# A minibinder against a Paraburkholderia decarboxylase

The starting design is a 73-residue minibinder with an N-terminal helix followed by strands. It has no dependable predicted placement on its target, a pyridoxal-dependent decarboxylase from Paraburkholderia. All structures and binding verdicts here come from computation, and none from experiment.

Target sequence: MTDDTHKALKTAAPLAPSCRIARRLALGPGVALVNENESNEVIARFGSSYDDALADQLTLRTIARIQAQGVGDVRAAVWQGRAVMRLSVIAWATTGHDADCAADAILSTWNQVHGDYLCQEREAMALAFG

Starting design: MSEEEIVKIMAKIFKEAKEMSKESGFEVYVEFELGKNDDRSQLYIEIEVYDNDDDDDDDAVYEFEIYIEIDDD

The predicted pose of the binder on its target:
Amino acid sequence: MTDDTHKALKTAAPLAPSCRIARRLALGPGVALVNENESNEVIARFGSSYDDALADQLTLRTIARIQAQGVGDVRAAVWQGRAVMRLSVIAWATTGHDADCAADAILSTWNQVHGDYLCQEREAMALAFG
Amino acid sequence: MSEEEIVKIMAKIFKEAKEMSKESGFEVYVEFELGKNDDRSQLYIEIEVYDNDDDDDDDAVYEFEIYIEIDDD
């Protein structure tokens, strides 16, 4: 019964939190949005510049770390044969500031995962040439 | 519990979900949630199967719930 209140706020307020989270995530290097912005979900993929197999791995690893660290409530899903992160905005954010904080926390986790992968690649290359 | 082992499990389930979708023609969703149960890591897996041809039904045709306890070495 709060649906009418949420609808009114959405039509009268500035950019909806789901749009705000989505836009901020999309600015992250290697982050792709895989859905048009629906009212209450953001669907994202990490490592989008890599091939699909690697992007699947990086996406799943990012989700696992978000869940393990308690950053927020996100889920892994299959979307058009690819691994994606699904996020319910209502569970995360009620204001524009909350939306920015949520996006930044997610991007921070992705940066950690991506950095770990790049470090692992450097170590593998060192072993191959050393 | 290692992140590497969790990702291996997720990847295996993800592969099986893709094969199920291909064989059935249905859309298959997989959701993962990592938690704790009695100080042991637990991976909750939910698989939902939707019939693409059933345009009035938002309910899954099948739902599967799997719990895997992961030993913390």

Each round makes substitutions in the binder and is compared with the best design so far, called the template.

## The binder's helix and first strand

Round 1 changes E to D at position 4 and F to M at position 14, two helix residues with no reliable contacts yet. The modelled interaction gets stronger, and this becomes the template. D4 forms a salt bridge with target R61, while M14 rests on target L60, A77, V78 and A83. Flexible methionine may fit this nonpolar patch better than a rigid ring, though either substitution could be responsible.

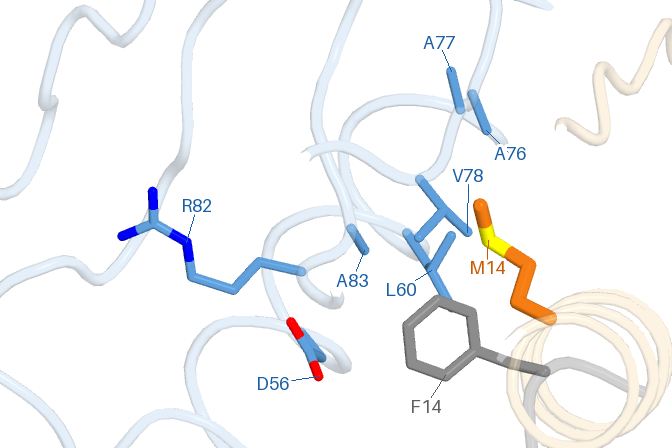
F to M at position 14 near target L60, A77, V78 and A83, with the old side chain gray, the new one orange and target residues blue. Each close-up shows one of several predicted models, with close polar atoms joined by dashes; the description keeps to bonds found in a majority of the models.

Round 2 changes E to T at position 3, Y to F at 29 and F to Y at 32. Helix residue E3 pairs with target R61 and R65. On the first strand, Y29 hydrogen-bonds to target R86, and F32 lies against target A76. The result is far inferior by the score, with no reliable placement. Lost charge, a missing hydroxyl or a new hydroxyl on a nonpolar surface could each contribute.

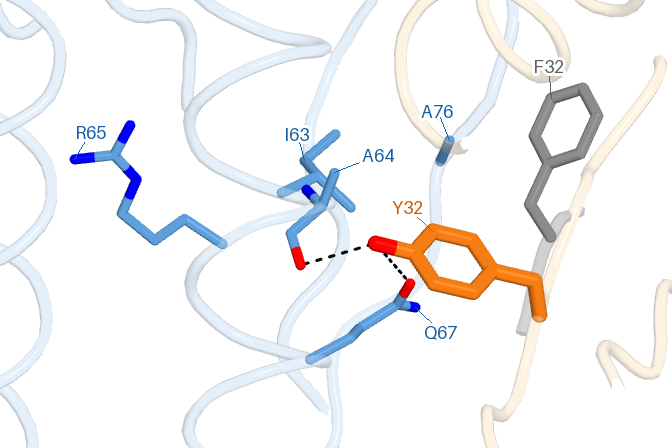
F to Y at position 32, with target A64, Q67 and A76.

Round 3 changes D to S at position 4 and E to H at 31. D4 pairs with target R61, and strand residue E31 with target R75 and R86. This is predicted to weaken binding, and the docking becomes uncertain. Both substitutions remove an acid facing arginine, a plausible cause.

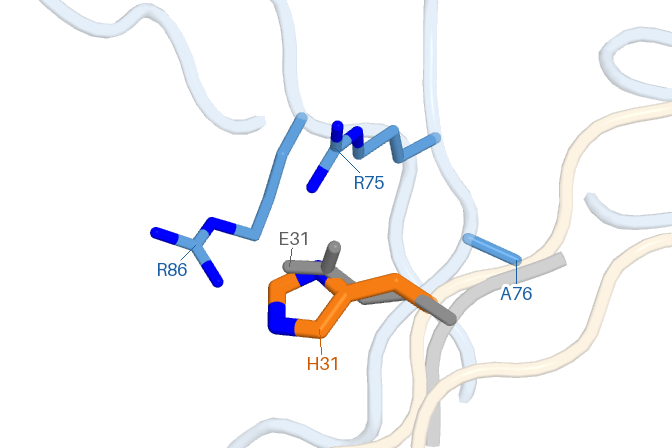
E to H at position 31, with target R75 and R86.

## Helix position 11 and the charged contacts

Round 4 changes A to F at position 11, which only grazes target Q57 and L60, and Q to T at 42, a second-strand residue without lasting contact. By the model, the variant is more likely to bind, so both substitutions stay. F11 covers target D56, Q57 and L60, and binder M14 trades target L60 for D56. T42 still makes no steady contact, suggesting that the ring helps by filling space alanine leaves open.

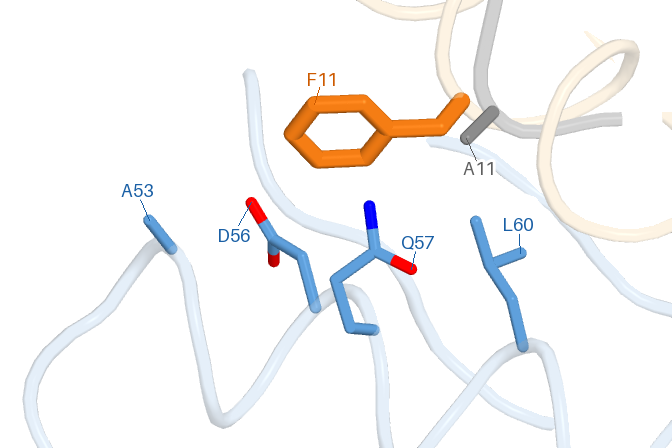
A to F at position 11, with target D56, Q57 and L60.

Round 5 changes that F to L at position 11, and E to R at 27, a first-strand residue brushing target Q80. The modelled interaction is about the same, and the template stands. L11 keeps target Q57 and L60 but not D56, binder M14 reaches target R82, and R27 finds no steady partner. An aromatic ring seems unnecessary at 11.

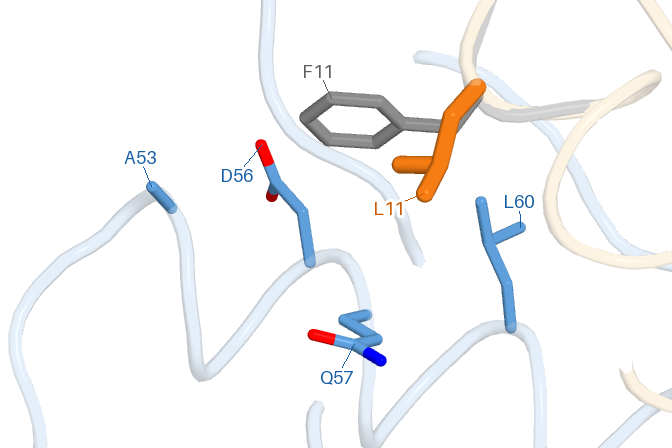
F to L at position 11, with target D56, Q57 and L60.

Round 6 changes K to R at position 18, a helix residue against target G81, and E to K at 31, the partner of target R75 and R86. The modelled interaction gets weaker. R18 hydrogen-bonds to the G81 backbone but sits near target R82, K31 sits near target R75, and binder Y29 loses target A77 and R86. Repulsion replacing two salt bridges probably matters.

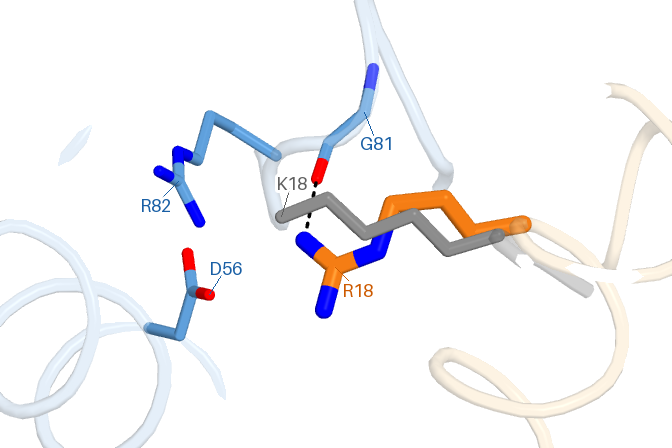
K to R at position 18, with target G81 and R82.

Round 7 changes E to R at position 3, which pairs with target R61 and R65, and E to D at 33, a strand residue that pairs with target R75 but lies near target D73. The design is far less likely to bind, by the model, and has no settled position. Arginine facing two arginines is the natural suspect, although the shorter acid may also contribute.

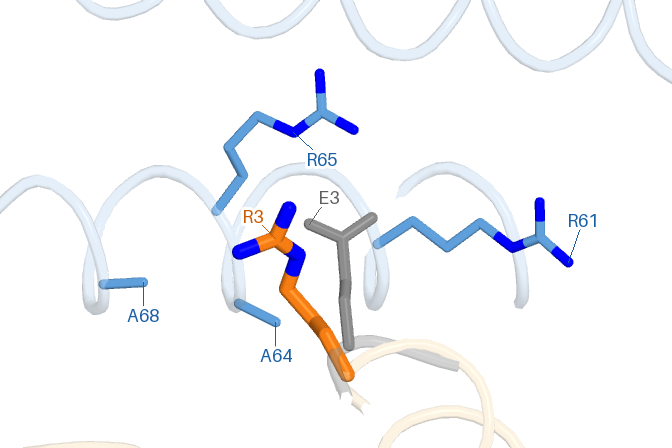
E to R at position 3, with target R61 and R65.

## The strand pairing and its neighbours

Round 8 changes V to R at position 7, a helix residue against target L60 and R61, and E to P at 31, again the partner of target R75 and R86. Predicted binding weakens sharply, leaving no trustworthy arrangement. Arginine likely clashes in charge with R61, while proline removes an acid and may distort the strand.

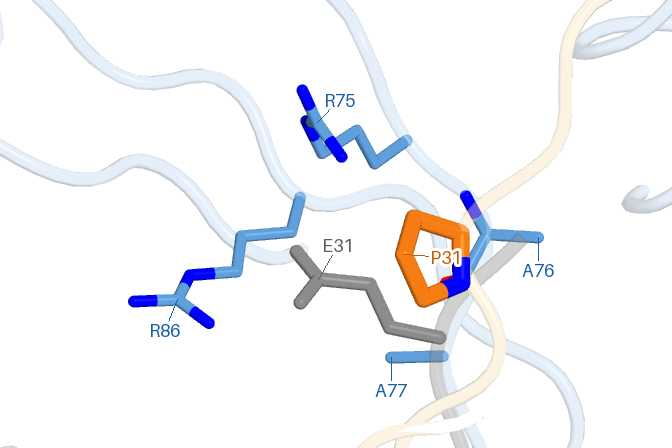
E to P at position 31, with target R75 and R86.

Round 9 changes Y to P at position 29 and V to S at 30. Y29 touches target A77, W79 and R86, while V30 packs against target V78 and shares a backbone hydrogen bond with it. The pair is far inferior by the score, and the model cannot place the binder reliably. Both substitutions shed nonpolar surface, and proline probably disturbs the pairing of binder and target strands.

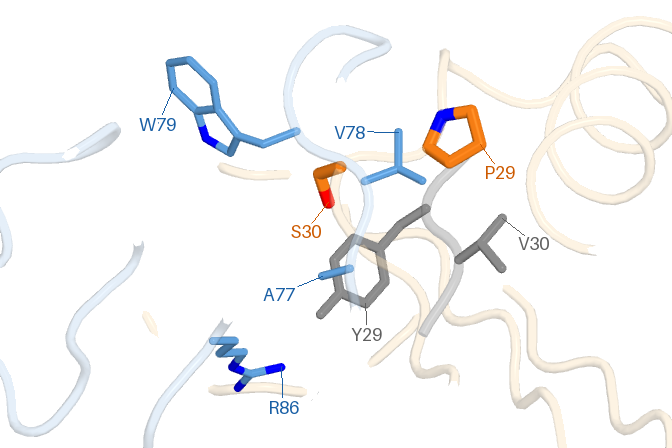
Y to P at position 29 and V to S at 30, with target A77, V78, W79 and R86.

Round 10 changes F to L at position 11, which covers target D56, Q57 and L60, and E to N at 33, which lies near target R75 and D73. Together they are predicted to strengthen binding and are carried forward. L11 retains Q57 and L60, and N33 just reaches target Q67. Binder M14 gains target R82, and binder F32 gains target L60. Since leucine came with no net change in round 5, relief of repulsion from D73 may explain the gain, but neither round isolates a substitution.

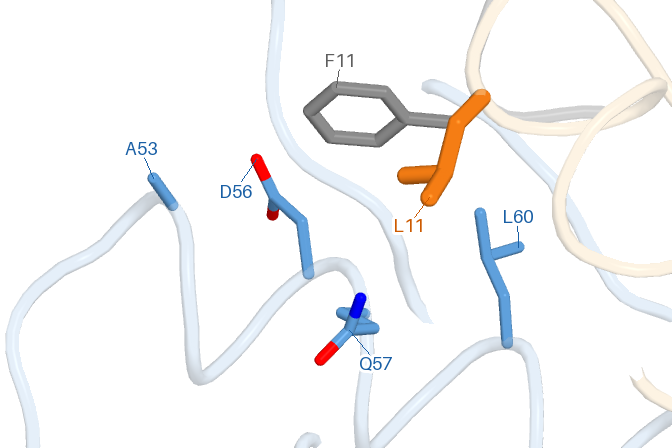
F to L at position 11, with target Q57 and L60.

Round 11 changes E to D at position 3, the partner of target R61 and R65, and V to W at 30, which lies on target V78. The modelled interaction gets much weaker, and no dependable complex emerges. Aspartate keeps the charge but may fall short of the arginines, and tryptophan may be too bulky for the paired strands.

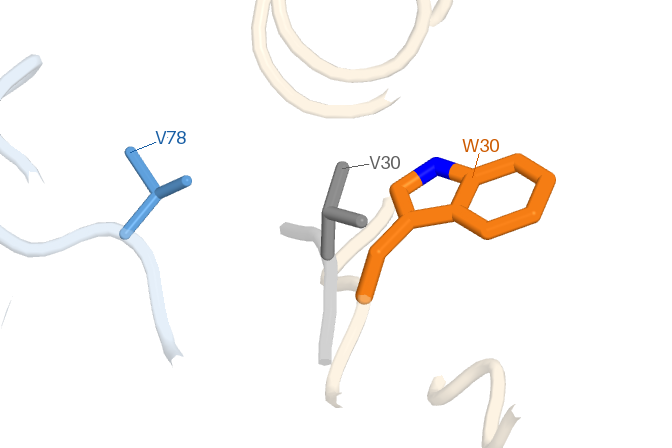
V to W at position 30, with target V78.

Round 12 changes E to P at position 3, F to V at 32 and K to F at 36. E3 holds its two salt bridges, F32 packs on target L60 and A76, and strand residue K36 skims target A68. By the model, binding becomes much less likely and the placement uncertain. Lost charge pairing and a smaller side chain at 32 are both plausible causes.

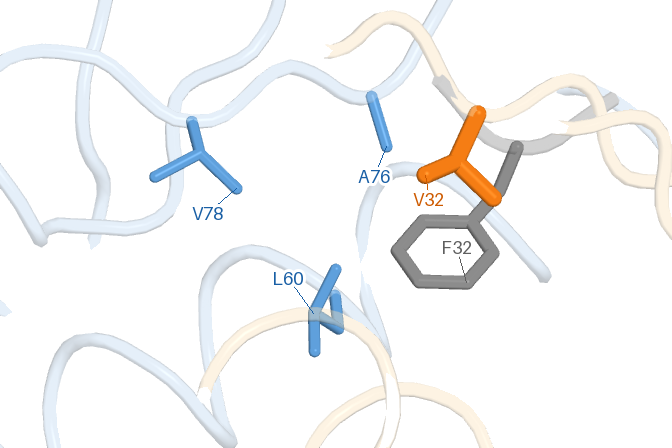
F to V at position 32, with target L60, A76 and V78.

## Around target W79

Round 13 changes M to S at position 1, I to V at 6 and E to K at 27. M1 has no steady contact, helix residue I6 grazes target A64, and E27 grazes target Q80. The variant is superior by the score and becomes the template. K27 now lies against target W79, while S1 and V6 engage the target no more than their predecessors. Binder L34 gains target A64, and binder K18 loses a hydrogen bond to target G81. Lysine's long chain suits an aromatic face and may account for the gain.

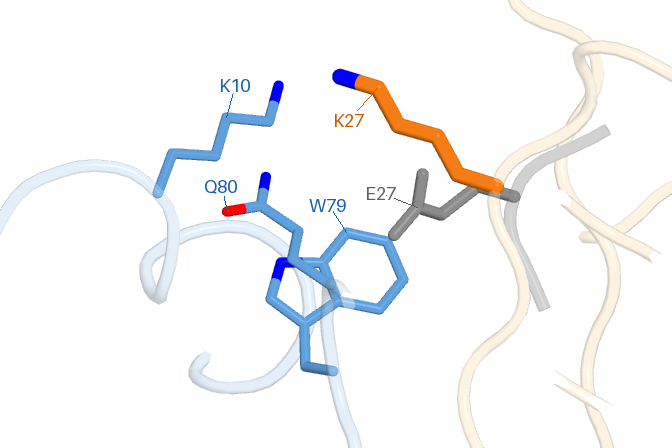
E to K at position 27, with target W79 and Q80.

Round 14 changes K to E at position 27 and Y to N at 29. Both old residues touch target W79, and Y29 also contacts target A77 and R86. This is predicted to weaken binding greatly. E27 has no steady partner, and N29 only brushes target V78. Earlier templates tolerate E27, so losing the tyrosine is probably the larger cost.

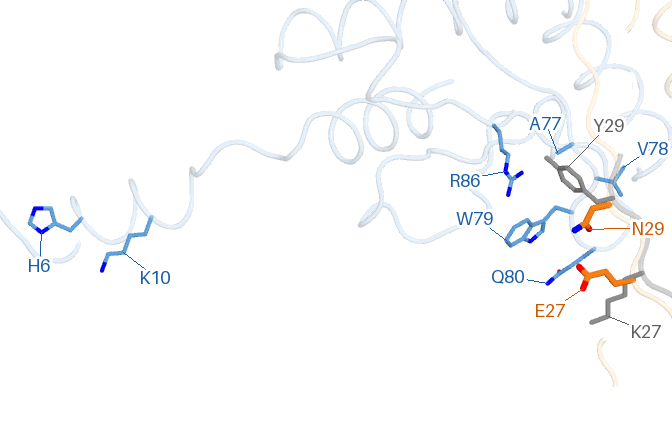
K to E at position 27 and Y to N at 29, with target A77, W79 and R86.

Round 15 changes L to K at position 11, which packs on target Q57 and L60, and K to A at 27, which rests on target W79. The modelled interaction gets weaker. K11 hydrogen-bonds to Q57, A27 has no lasting contact, and binder F32 and L34 lose contacts with the target helix. One hydrogen bond apparently cannot repay the lost packing.

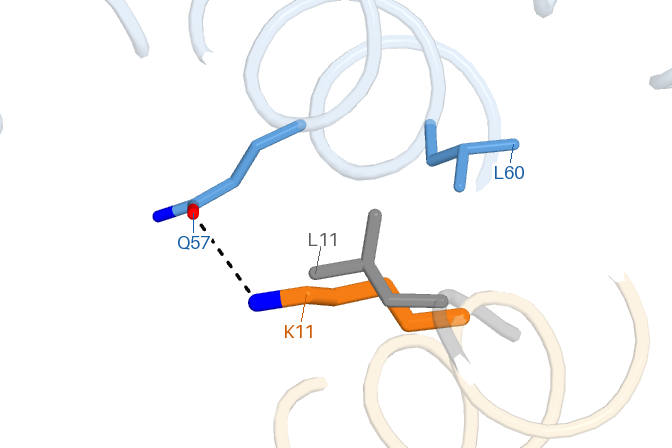
L to K at position 11, with target Q57 and L60.

Round 16 changes K to P at position 36, Y to R at 50 and E to K at 65. K36 skims target A68, second-strand Y50 packs on target W79, and third-strand E65 has no steady contact. The outcome is far inferior by the score. None of the new residues holds a contact, binder K27 loses W79, and binder Y29 loses target A77 and R86. Y50 may support this whole cluster, though proline could also disrupt it.

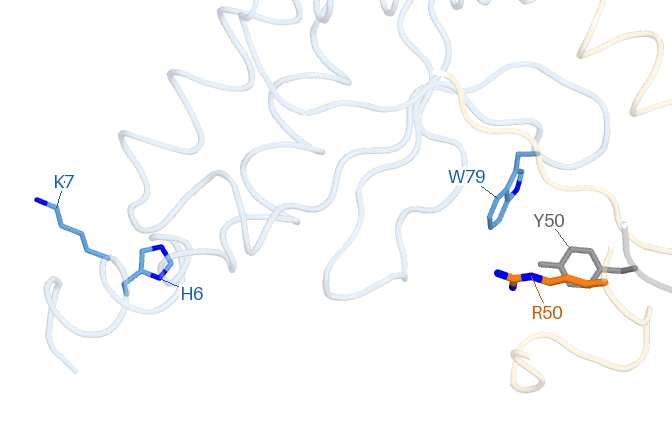
Y to R at position 50, with target H6, K7 and W79.

Round 17 changes K to F at position 27, V to Y at 28 and Y to Q at 50. K27 and Y50 touch target W79, while V28 lightly meets target V78, W79 and Q80. The design is much less likely to bind, by the model. All three new residues lack steady contacts, and binder Y29 also leaves W79. New rings at 27 and 28 do not appear to replace the lost packing.

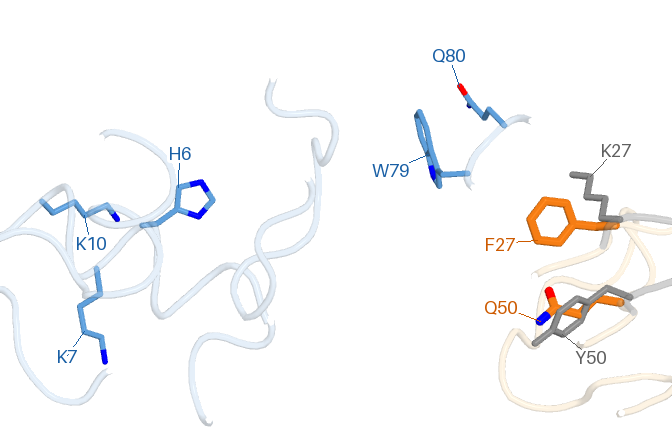
K to F at position 27 and Y to Q at 50, with target W79 and Q80.

## The whole interface

The best design is the template from round 13. It is far superior to the start by the score, with a confidently predicted interface.

Its sequence: SSEDEVVKIMLKIMKEAKEMSKESGFKVYVEFNLGKNDDRSTLYIEIEVYDNDDDDDDDAVYEFEIYIEIDDD

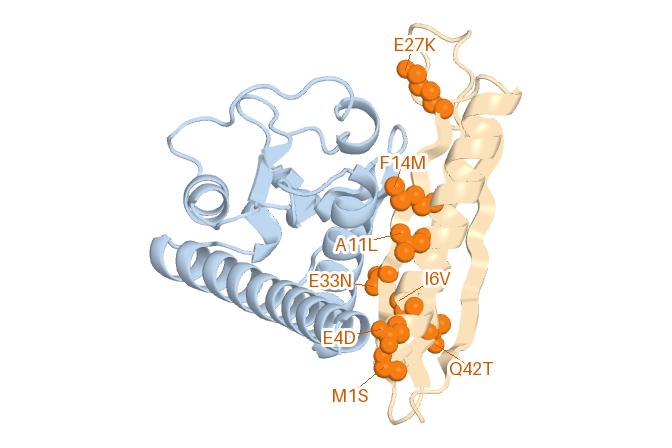
The whole complex, with the target pale blue, the binder pale orange and side chains that differ from the start as orange spheres.

Because substitutions come in groups, preferences at single positions remain inferences. The predictions favor acids facing the target's arginines: binder E3 and D4 at R61, E3 also at R65, and E31 at R75 and R86. Position 33, which starts near target D73, appears to suit a neutral residue.

They also favor nonpolar side chains at binder positions 7, 10, 11 and 14, along the target surface around Q57, L60, R61 and V78, with leucine or phenylalanine at 11 and methionine at 14. Binder V30 and F32 pair backbones with target V78 and A76, and L34 covers target A64 and A68. Binder K27, Y29 and Y50 surround target W79, with Y29 also hydrogen-bonding to target R86.

The predictions argue against positive charge facing the arginines, proline in the pairing strand, large size changes at 30 or 32, and loss of either tyrosine beside W79.